# Reading the interface between a minibinder and a PIN-family protein

A phenylalanine set in a helix, among leucines and lysines, is the most distinctive residue of this site. It belongs to the target, a putative toxin-antitoxin system toxin component of the PIN family, from the FCB group.

Target sequence, possibly one domain of the protein: MIYAVIDTNVLVSALLTHNLGVATAKVLDSIAKGDITCVYNEDILMEYREVLHRPKFKFPERKIDLLLTFITQKGIHSDRVPFDGNMPDEKDRPFYEVSLSLEDSFLVTGNLKHFPVTPKVVTPSQFIAIIEGR

Starting minibinder, 77 residues: NRIIRRLERIARRLRRRIAVLASPFINYLRFGGDDGDPDDPDVQRELRRMRRVMPRIIALDAALQAVRRAIRRLRAQ

Computed backbone of the complex, before any changes:
């Protein structure tokens, strides 16, 4: 079983793309098909709701609700483990700290520069390669 | 080893069933429009299908995770 914390922009990209072959679309498929188990807490869900509701994306309410239902009902809740180190962007600290709550979890993000350099922090392409056995 | 192979076959069958049932939700997430009138009979029919199917997906996923846990235990012996 593969555990992953999903950066908000990965979800945004997956909902915006019309190309099913891109890595973010494959991440969304893996969530829905049960290939991975999402890890979340209340801070992460609050950011998901805030960002997904931004008018510029024009996502329908029912689409946002369905996505978040997949994440919460098929995923697991795990709360943050404090991380005392410097982070390039403090708003991303909750995502990293939730990923620390499960030692063998990944943090999937399109922007590695926002997070500490560690094997658990991966891009969508790297993550798909891992779950496909590459 | 024989037991593990049987459990792996069960897991593949469960995963396949989940994938089939989840496909309409994935399609809606990707290609669903700016949502129509909630009173539209076609929209209401799809919402009822989603409500009916989601618990089945969750139950199959739980069964799949239980099988995967069993495989891990047997491999640790």
């Amino acid at each position: 079983m593969i555990y992953a914390v999903i950066d908000t922009n990965v979800l945004v990209s997956a909902l915006l793309t019309h190309n099913l072959g891109v890595a973010t679309a494959k991440v969304l498929d893996s969530i829905a098909k049960g290939d991975i188990t999402c890890v979340y807490n209340e801070d992460i869900l609050m950011e998901y709701r805030e960002v997904l509701h931004r008018p510029k994306f024009k996502f329908p309410e029912r689409k946002i609700d369905l996505l978040l239902t997949f994440i919460t009902q098929k995923g697991i809740h795990s709360d943050r483990v404090p991380f005392d180190g410097n982070m390039p962007d403090e708003k991303d600290r909750p995502f990293y700290e939730v990923s620390l709550s499960l030692e063998d979890s990944f943090l999937v993000t399109g922007n590695l520069k926002h997070f500490p350099v560690t094997p658990k922090v991966v891009t969508p392409s790297q993550f798909i390669a891992i779950i496909e056995g590459r | 080893n024989r037991i593990i192979r049987r459990l792996e076959r069960i897991a593949r069958r469960l995963r396949r069933r989940i994938a089939v049932l989840a496909s309409p939700f994935i399609n809606y997430l990707r290609f669903g429009g700016d949502d129509g009138d909630p009173d539209d009979p076609d929209v209401q029919r799809e919402l009822r299908r989603m409500r009916r199917v989601m618990p089945r997906i969750i139950a199959l996923d739980a069964a799949l995770q239980a099988v995967r846990r069993a495989i891990r235990r047997l491999r640790a012996q």

All structures and binding changes here are computed predictions, not laboratory measurements. Each step makes substitutions in the baseline, the best binder so far, and they are carried forward only where stated. The starting binder cannot be placed reliably on the target.

## The end of the binder's first helix

Step 1. How does the L29E variant compare with the baseline in affinity?

Result: It is predicted to fall short. Glutamate replaces a nonpolar side chain with a charge, but neither version has a dependable pose, so contacts cannot explain the loss.

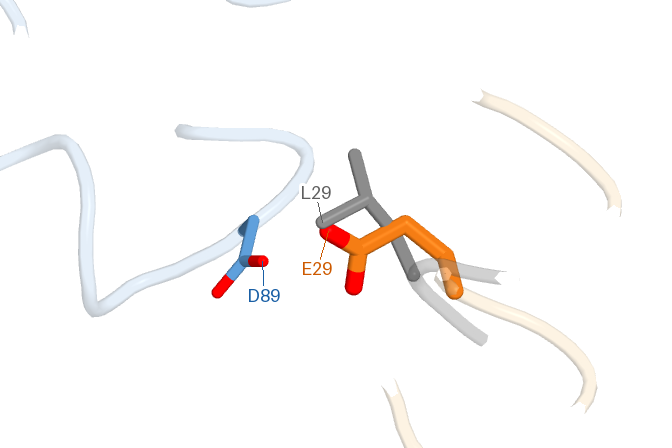
L29E near target D89, with the old binder laid onto the new pose, the old side chain gray, the new one orange and the target blue. Dashes in these pictures mark polar contacts in a single prediction; the discussion ignores those that don't recur across predictions.

Step 2. Does I26L improve affinity?

Result: Yes, predicted affinity rises greatly, and I26L enters the baseline. The binder now takes a well-defined position, with L26 against target L28, D29 and A32. Leucine matches isoleucine in size but branches farther from the backbone, which may suit both the helix and this mostly nonpolar patch.

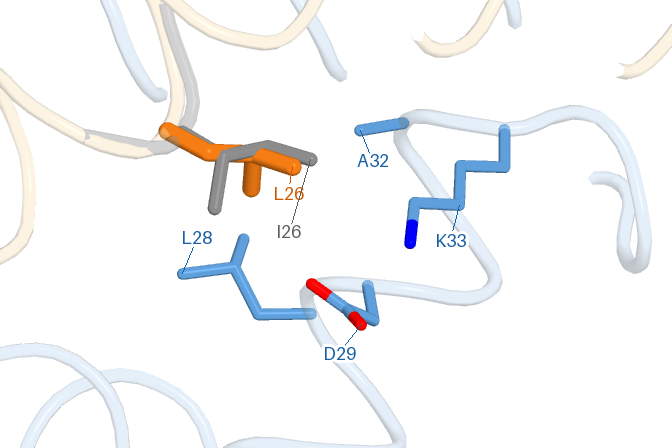
I26L beside target L28, D29, A32 and K33.

Step 3. How does the Y28E variant bind relative to the baseline?

Result: Its modelled binding is much weaker. Binder Y28 lies against target K63 and L66, and with glutamate no reliable pose remains. A ring can cover leucine and the hydrocarbon stem of lysine, which probably matters more here than offering lysine an opposite charge.

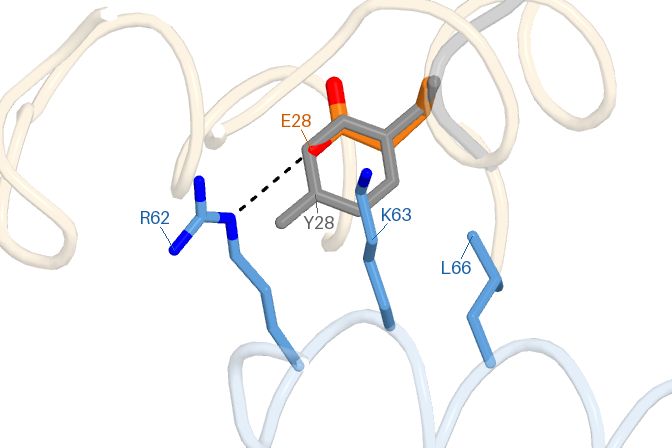
Y28E with target R62, K63 and L66.

## The second helix and its neighbors

Step 4. How does A22I/D39S/I58E compare with the baseline?

Result: It is predicted to fall far short. Beforehand, binder A22 in the first helix grazes target A32, loop residue D39 grazes target R62, and I58 in the second helix rests on target Q73. The variant cannot be placed with confidence. Crowding at 22 or charge at 58 could be responsible, but the substitutions are not separated.

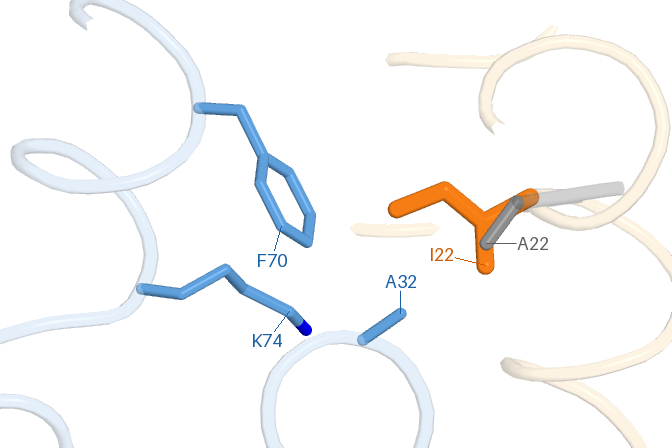
A22I among target A32, F70 and K74.

Step 5. Is affinity improved by L64F?

Result: No, computed affinity drops sharply. Binder L64 only brushes target K33 and G34, and phenylalanine leaves the pose uncertain. A light contact need not mean there is room for a rigid ring.

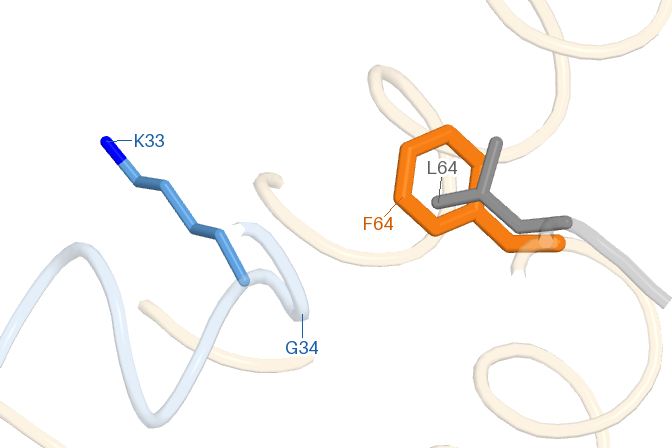
L64F next to target K33 and G34.

Step 6. How tightly does the M54A variant bind?

Result: It is predicted to bind more tightly than the baseline, and M54A is kept. Methionine leans on target F70, whereas alanine just reaches target L66 and F70. Elsewhere, binder I58 meets target F70, the binder's Y28 backbone hydrogen-bonds to target K63, and binder R30 bonds to the backbone of target A14. Binder L29 gives up its packing with target L15 and L28 and its backbone bond to K63. The gain may come from this resettling more than from alanine's own contacts.

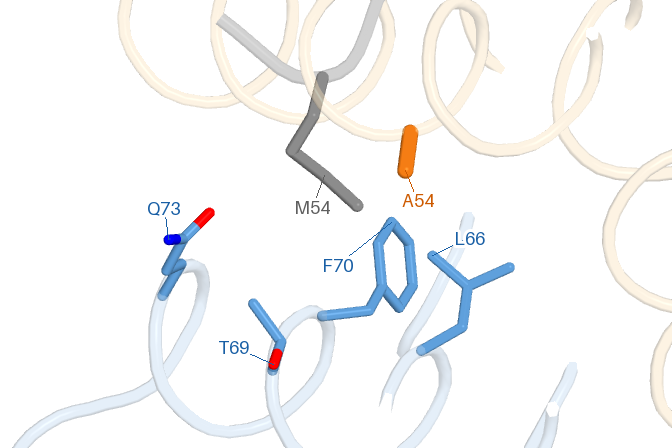
M54A facing target L66, T69, F70 and Q73.

Step 7. Where does D61P stand against the baseline?

Result: Its expected affinity is far lower. Binder D61 forms a salt bridge with target K74, and the proline variant has no trustworthy pose. Proline removes the charge and tends to break helices, and either effect could account for the loss.

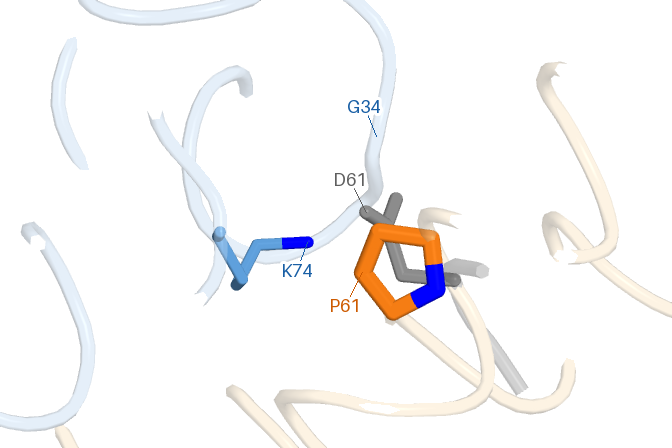
D61P with target G34 and K74, the variant laid onto the earlier design's pose.

## The connecting loop and the margins

Step 8. Does G32K/G36L/R51K raise affinity?

Result: No, predicted affinity falls steeply. In the binder's loop, G32 skims target P60 and K63 and G36 skims target R62, while helical R51 lightly meets target L66. No clear placement survives the substitutions. The loop may need glycine's flexibility, though this step cannot single out a cause.

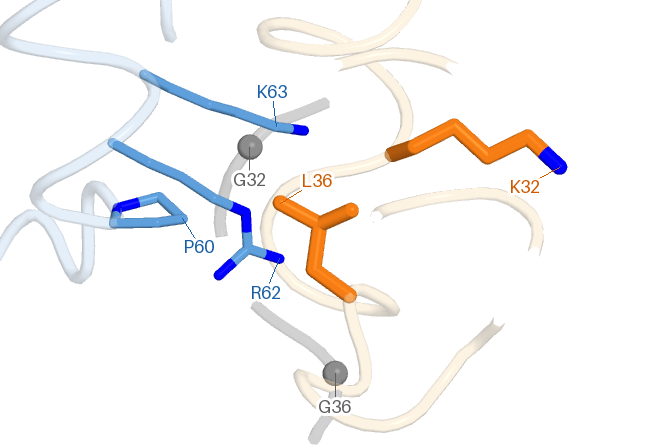
G36L and G32K near target P60, R62 and K63, the variant laid onto the earlier design's pose.

Step 9. How does N27D/R48A/R72A bind compared with the baseline?

Result: It binds more tightly in the prediction, and all three substitutions are kept. Binder positions 27 and 48 have no lasting target contact before or after, and position 72 loses a faint touch with target M1. Contacts therefore do not explain the gain. One possibility is that making this arginine-rich binder less positive eases its approach to a site lined with lysines.

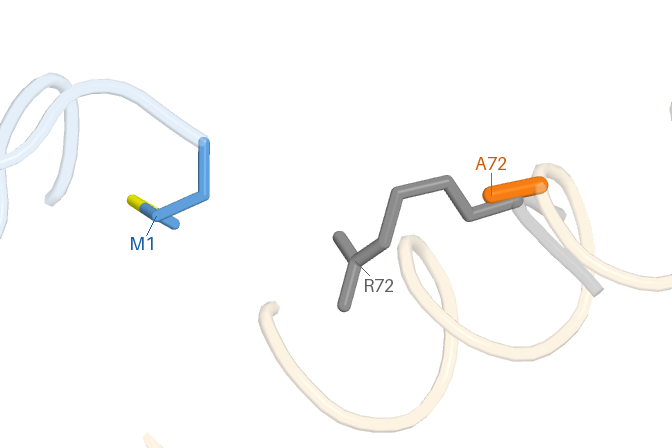
R72A near target M1.

Step 10. How does V67A compare in affinity?

Result: It is predicted to match the baseline closely and is not adopted. Neither valine nor alanine at this second-helix position makes steady contact with the target, consistent with the lack of effect.

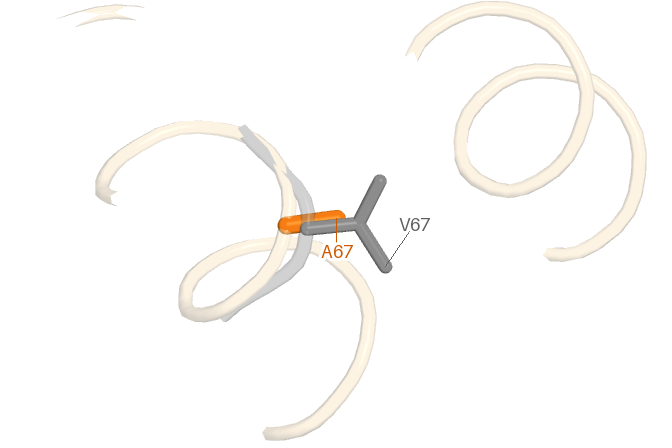
V67A, with no target residue close enough to be drawn.

## Along the target helix from K63 to K74

Step 11. Does Y28D improve affinity?

Result: No, modelled affinity drops greatly. Binder Y28 covers target K63 and L66 and bonds to K63 through its backbone, while the aspartate variant finds no convincing pose. Both acidic replacements fare badly, suggesting that this spot needs a broad packing surface.

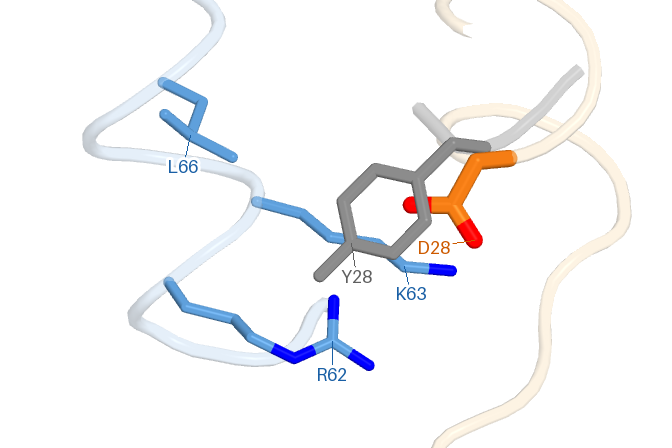
Y28D beside target R62, K63 and L66.

Step 12. How does the I58K variant bind?

Result: It is expected to bind much more weakly than the baseline. Binder I58 nestles against target F70, Q73 and K74, and lysine makes the placement unreliable. This position probably prefers a nonpolar side chain to either charge, which also fits the loss in step 4, where I58E is one of several substitutions.

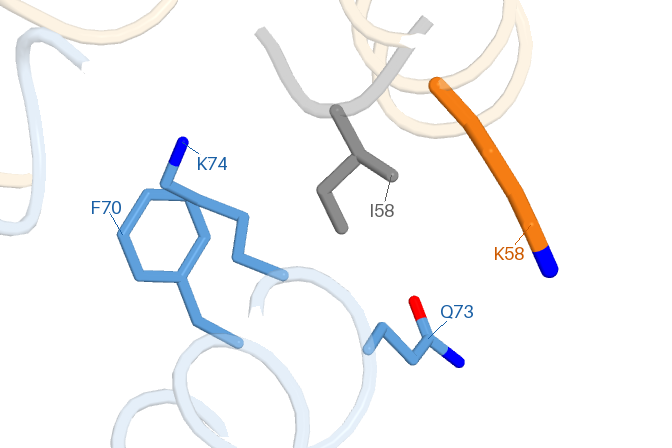
I58K with target F70, Q73 and K74, the variant laid onto the earlier design's pose.

## Around target I31 to G34, F70 and the loop contacts

Step 13. How does I18Y/A54L/V67A measure up to the baseline?

Result: It is predicted to outperform it and becomes the new baseline. In the binder's first helix, I18 meets only target K33, whereas tyrosine spreads across target A32, K33, G34 and K74 and hydrogen-bonds to the I31 backbone. Leucine at 54 replaces alanine's light touches with packing against target T69 and F70, and position 67 still makes no steady contact.

Binder L26 also trades target D29 for I31 and F70, while binder A19 leaves target K33 and binder I57 leaves target F70. Fuller packing at 18 and 54 plausibly helps, but this step cannot divide the credit.

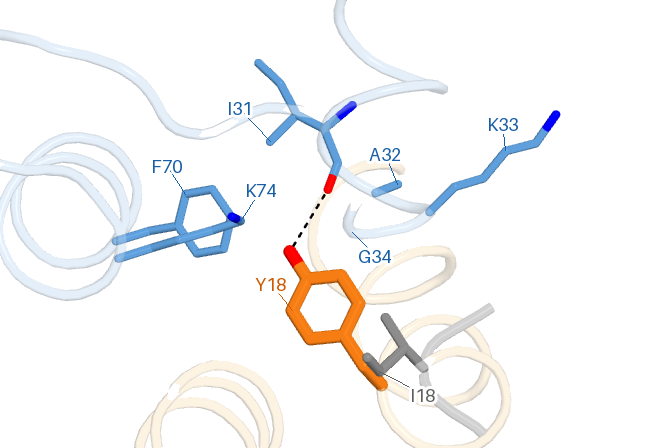
I18Y among target I31, A32, K33, G34, F70 and K74.

Step 14. Does G32K alone improve affinity?

Result: No, computed affinity is far lower. Binder G32 grazes target L16, and lysine finds no steady partner. The effects reach the first helix, where binder R15 loses its bond to the target K33 backbone, binder A22 leaves target A32, and binder Y18 switches hydrogen-bond partners. Glycine may permit a loop shape that lysine disfavors, which would also fit step 8.

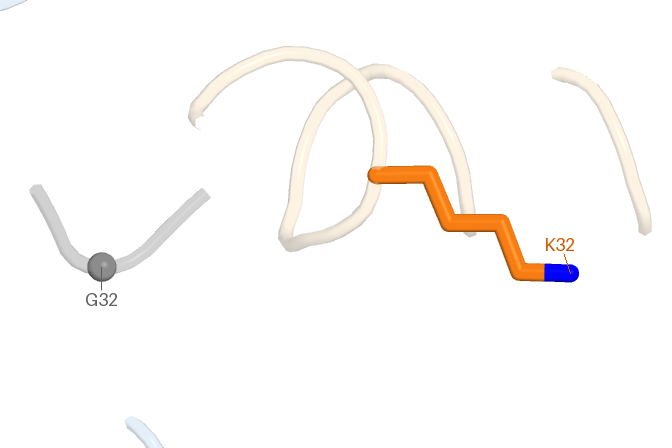
G32K, with the old binder laid onto the new pose and no target residue near enough to be drawn.

Step 15. How does Y18E/L47M/R51N bind relative to the baseline?

Result: Its predicted binding is weaker. Glutamate at 18 forms a salt bridge with target K74 but gives up tyrosine's broad packing and its bond to target I31. In the binder's second helix, position 47 still rests on target R62 and position 51 still brushes target L66. Losing the ring is the likeliest cause, although it is not tested alone.

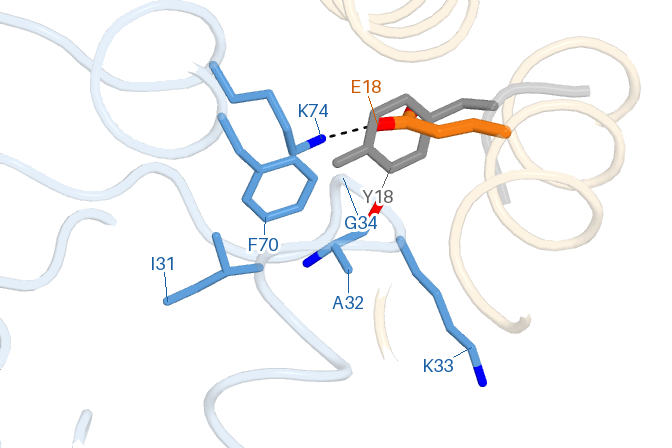
Y18E with target I31, A32, K33, G34, F70 and K74.

Step 16. How does Y18I/F25L/D35G compare with the baseline?

Result: It falls short in the prediction. Isoleucine at 18 retains only target K33, and leucine at 25 meets target L66 and F70, as phenylalanine does. Binder D35, in the loop, lies against target P60 and forms a salt bridge with target R62, and glycine keeps neither contact. Any of these substitutions could contribute.

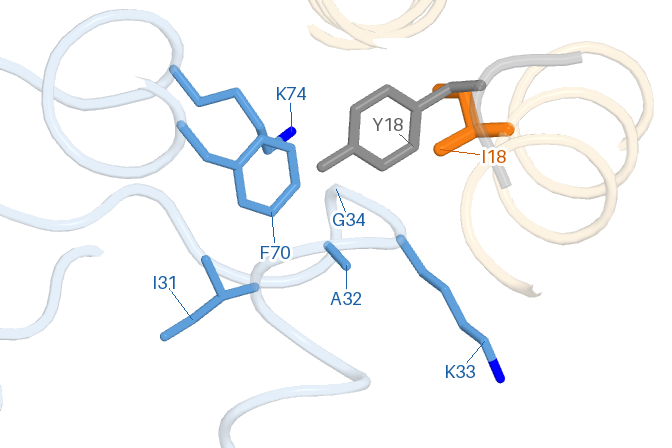
Y18I beside target I31, A32, K33, G34, F70 and K74.

## Facing target L66 and F70

Step 17. Is affinity improved by F25L/D37P/L54A?

Result: No, expected affinity drops sharply. Binder F25 and L54 both press on target F70, while binder D37, in the loop, has no steady partner. The variant cannot be positioned reliably. Shrinking two side chains around the same ring may hollow out the interface, and proline could also distort the loop.

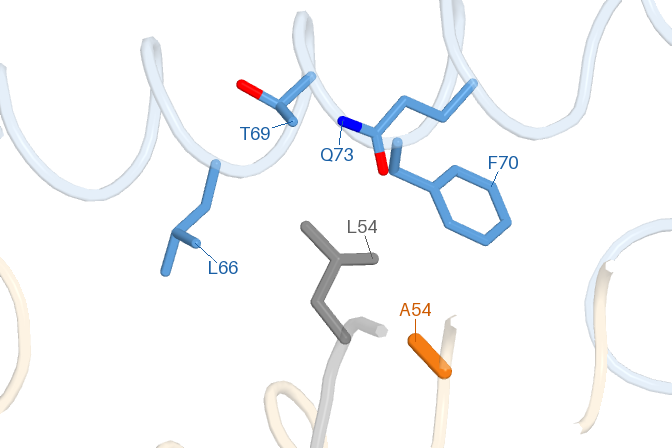
L54A with target L66, T69, F70 and Q73, the variant laid onto the earlier design's pose.

Step 18. How does the variant with only F25L bind?

Result: It is modelled to bind far more weakly than the baseline. Leucine still reaches target L66 and F70, but binder R15 and Y18 lose their bonds to the target backbone at K33 and I31, and binder A22 leaves target A32. New contacts, including a salt bridge from binder R30 to target D29, do not compensate. The larger ring probably holds the first helix in place. Step 16 includes F25L yet loses less, so these effects do not appear to add simply.

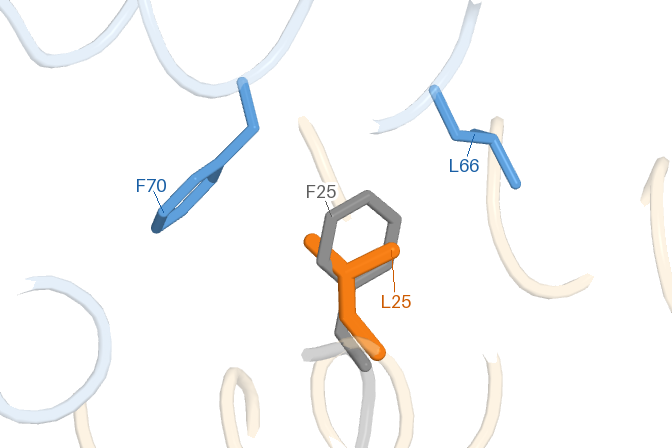
F25L facing target L66 and F70.

Step 19. How does L54A alone compare with the baseline?

Result: It is predicted to fall far short. Leucine's packing against target T69 and F70 shrinks to glancing contact with L66 and F70. Binder Y18 also changes hydrogen-bond partners and stops packing against target G34 and K74. Leucine therefore matters in this baseline, even though alanine beats methionine in step 6. Size alone cannot explain both outcomes, so side-chain shape and the surrounding substitutions probably decide the fit.

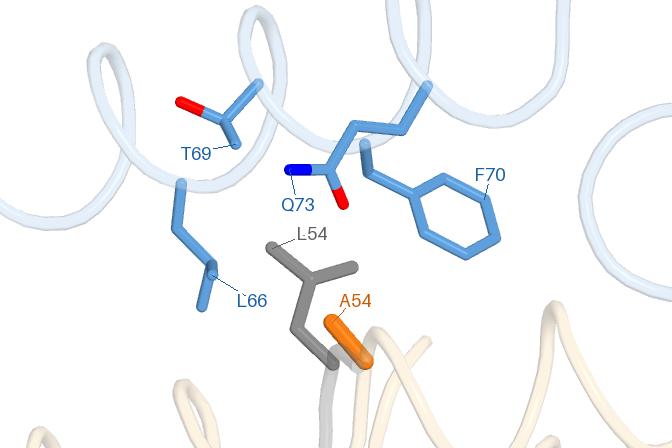
L54A beside target L66, T69, F70 and Q73.

## The interface as a whole

The best design is the one from step 13, predicted to bind far better than the start and placed on the target with confidence. Relative to the starting binder, it carries I18Y/I26L/N27D/R48A/M54L/V67A/R72A.

Its sequence: NRIIRRLERIARRLRRRYAVLASPFLDYLRFGGDDGDPDDPDVQRELARMRRVLPRIIALDAALQAARRAIARLRAQ

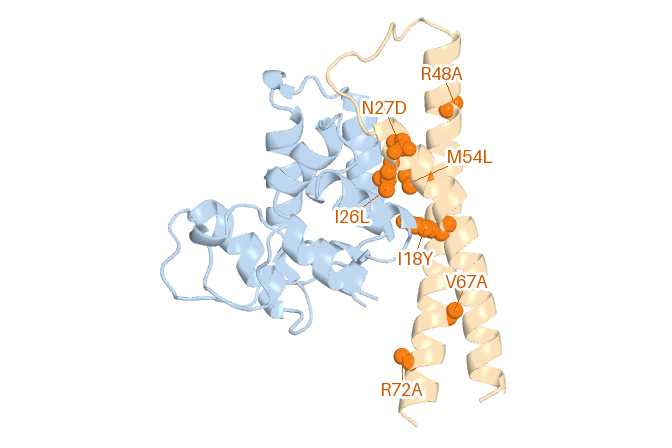
The whole final complex, with the target pale blue, the binder pale orange and the side chains that differ from the start as orange spheres.

The predictions favor a nonpolar center around target F70, built from binder F25, L26 and L54. Shape matters within it: phenylalanine beats leucine at 25, and leucine beats isoleucine at 26. On either side, they favor tyrosine at 28 over target K63 and L66, and isoleucine at 58 against target Q73 and K74. Tyrosine at 18 appears to suit target I31 to G34, though that evidence comes only from combined substitutions.

Polar contacts surround this center in the modelled complex. The binder's acidic D35 and D61 pair with target R62 and K74 respectively, and its basic R15 and R68 pair with the target's own D35. Binder R30 and F31 tie the loop to the target backbone. Away from these contacts, less positive charge may help.

The predictions disfavor acidic residues at binder position 28, charge at 58, proline at 61, phenylalanine at 64 and lysine in place of glycine at 32. Once the center is packed, they also disfavor trimming the side chains at 25 and 54.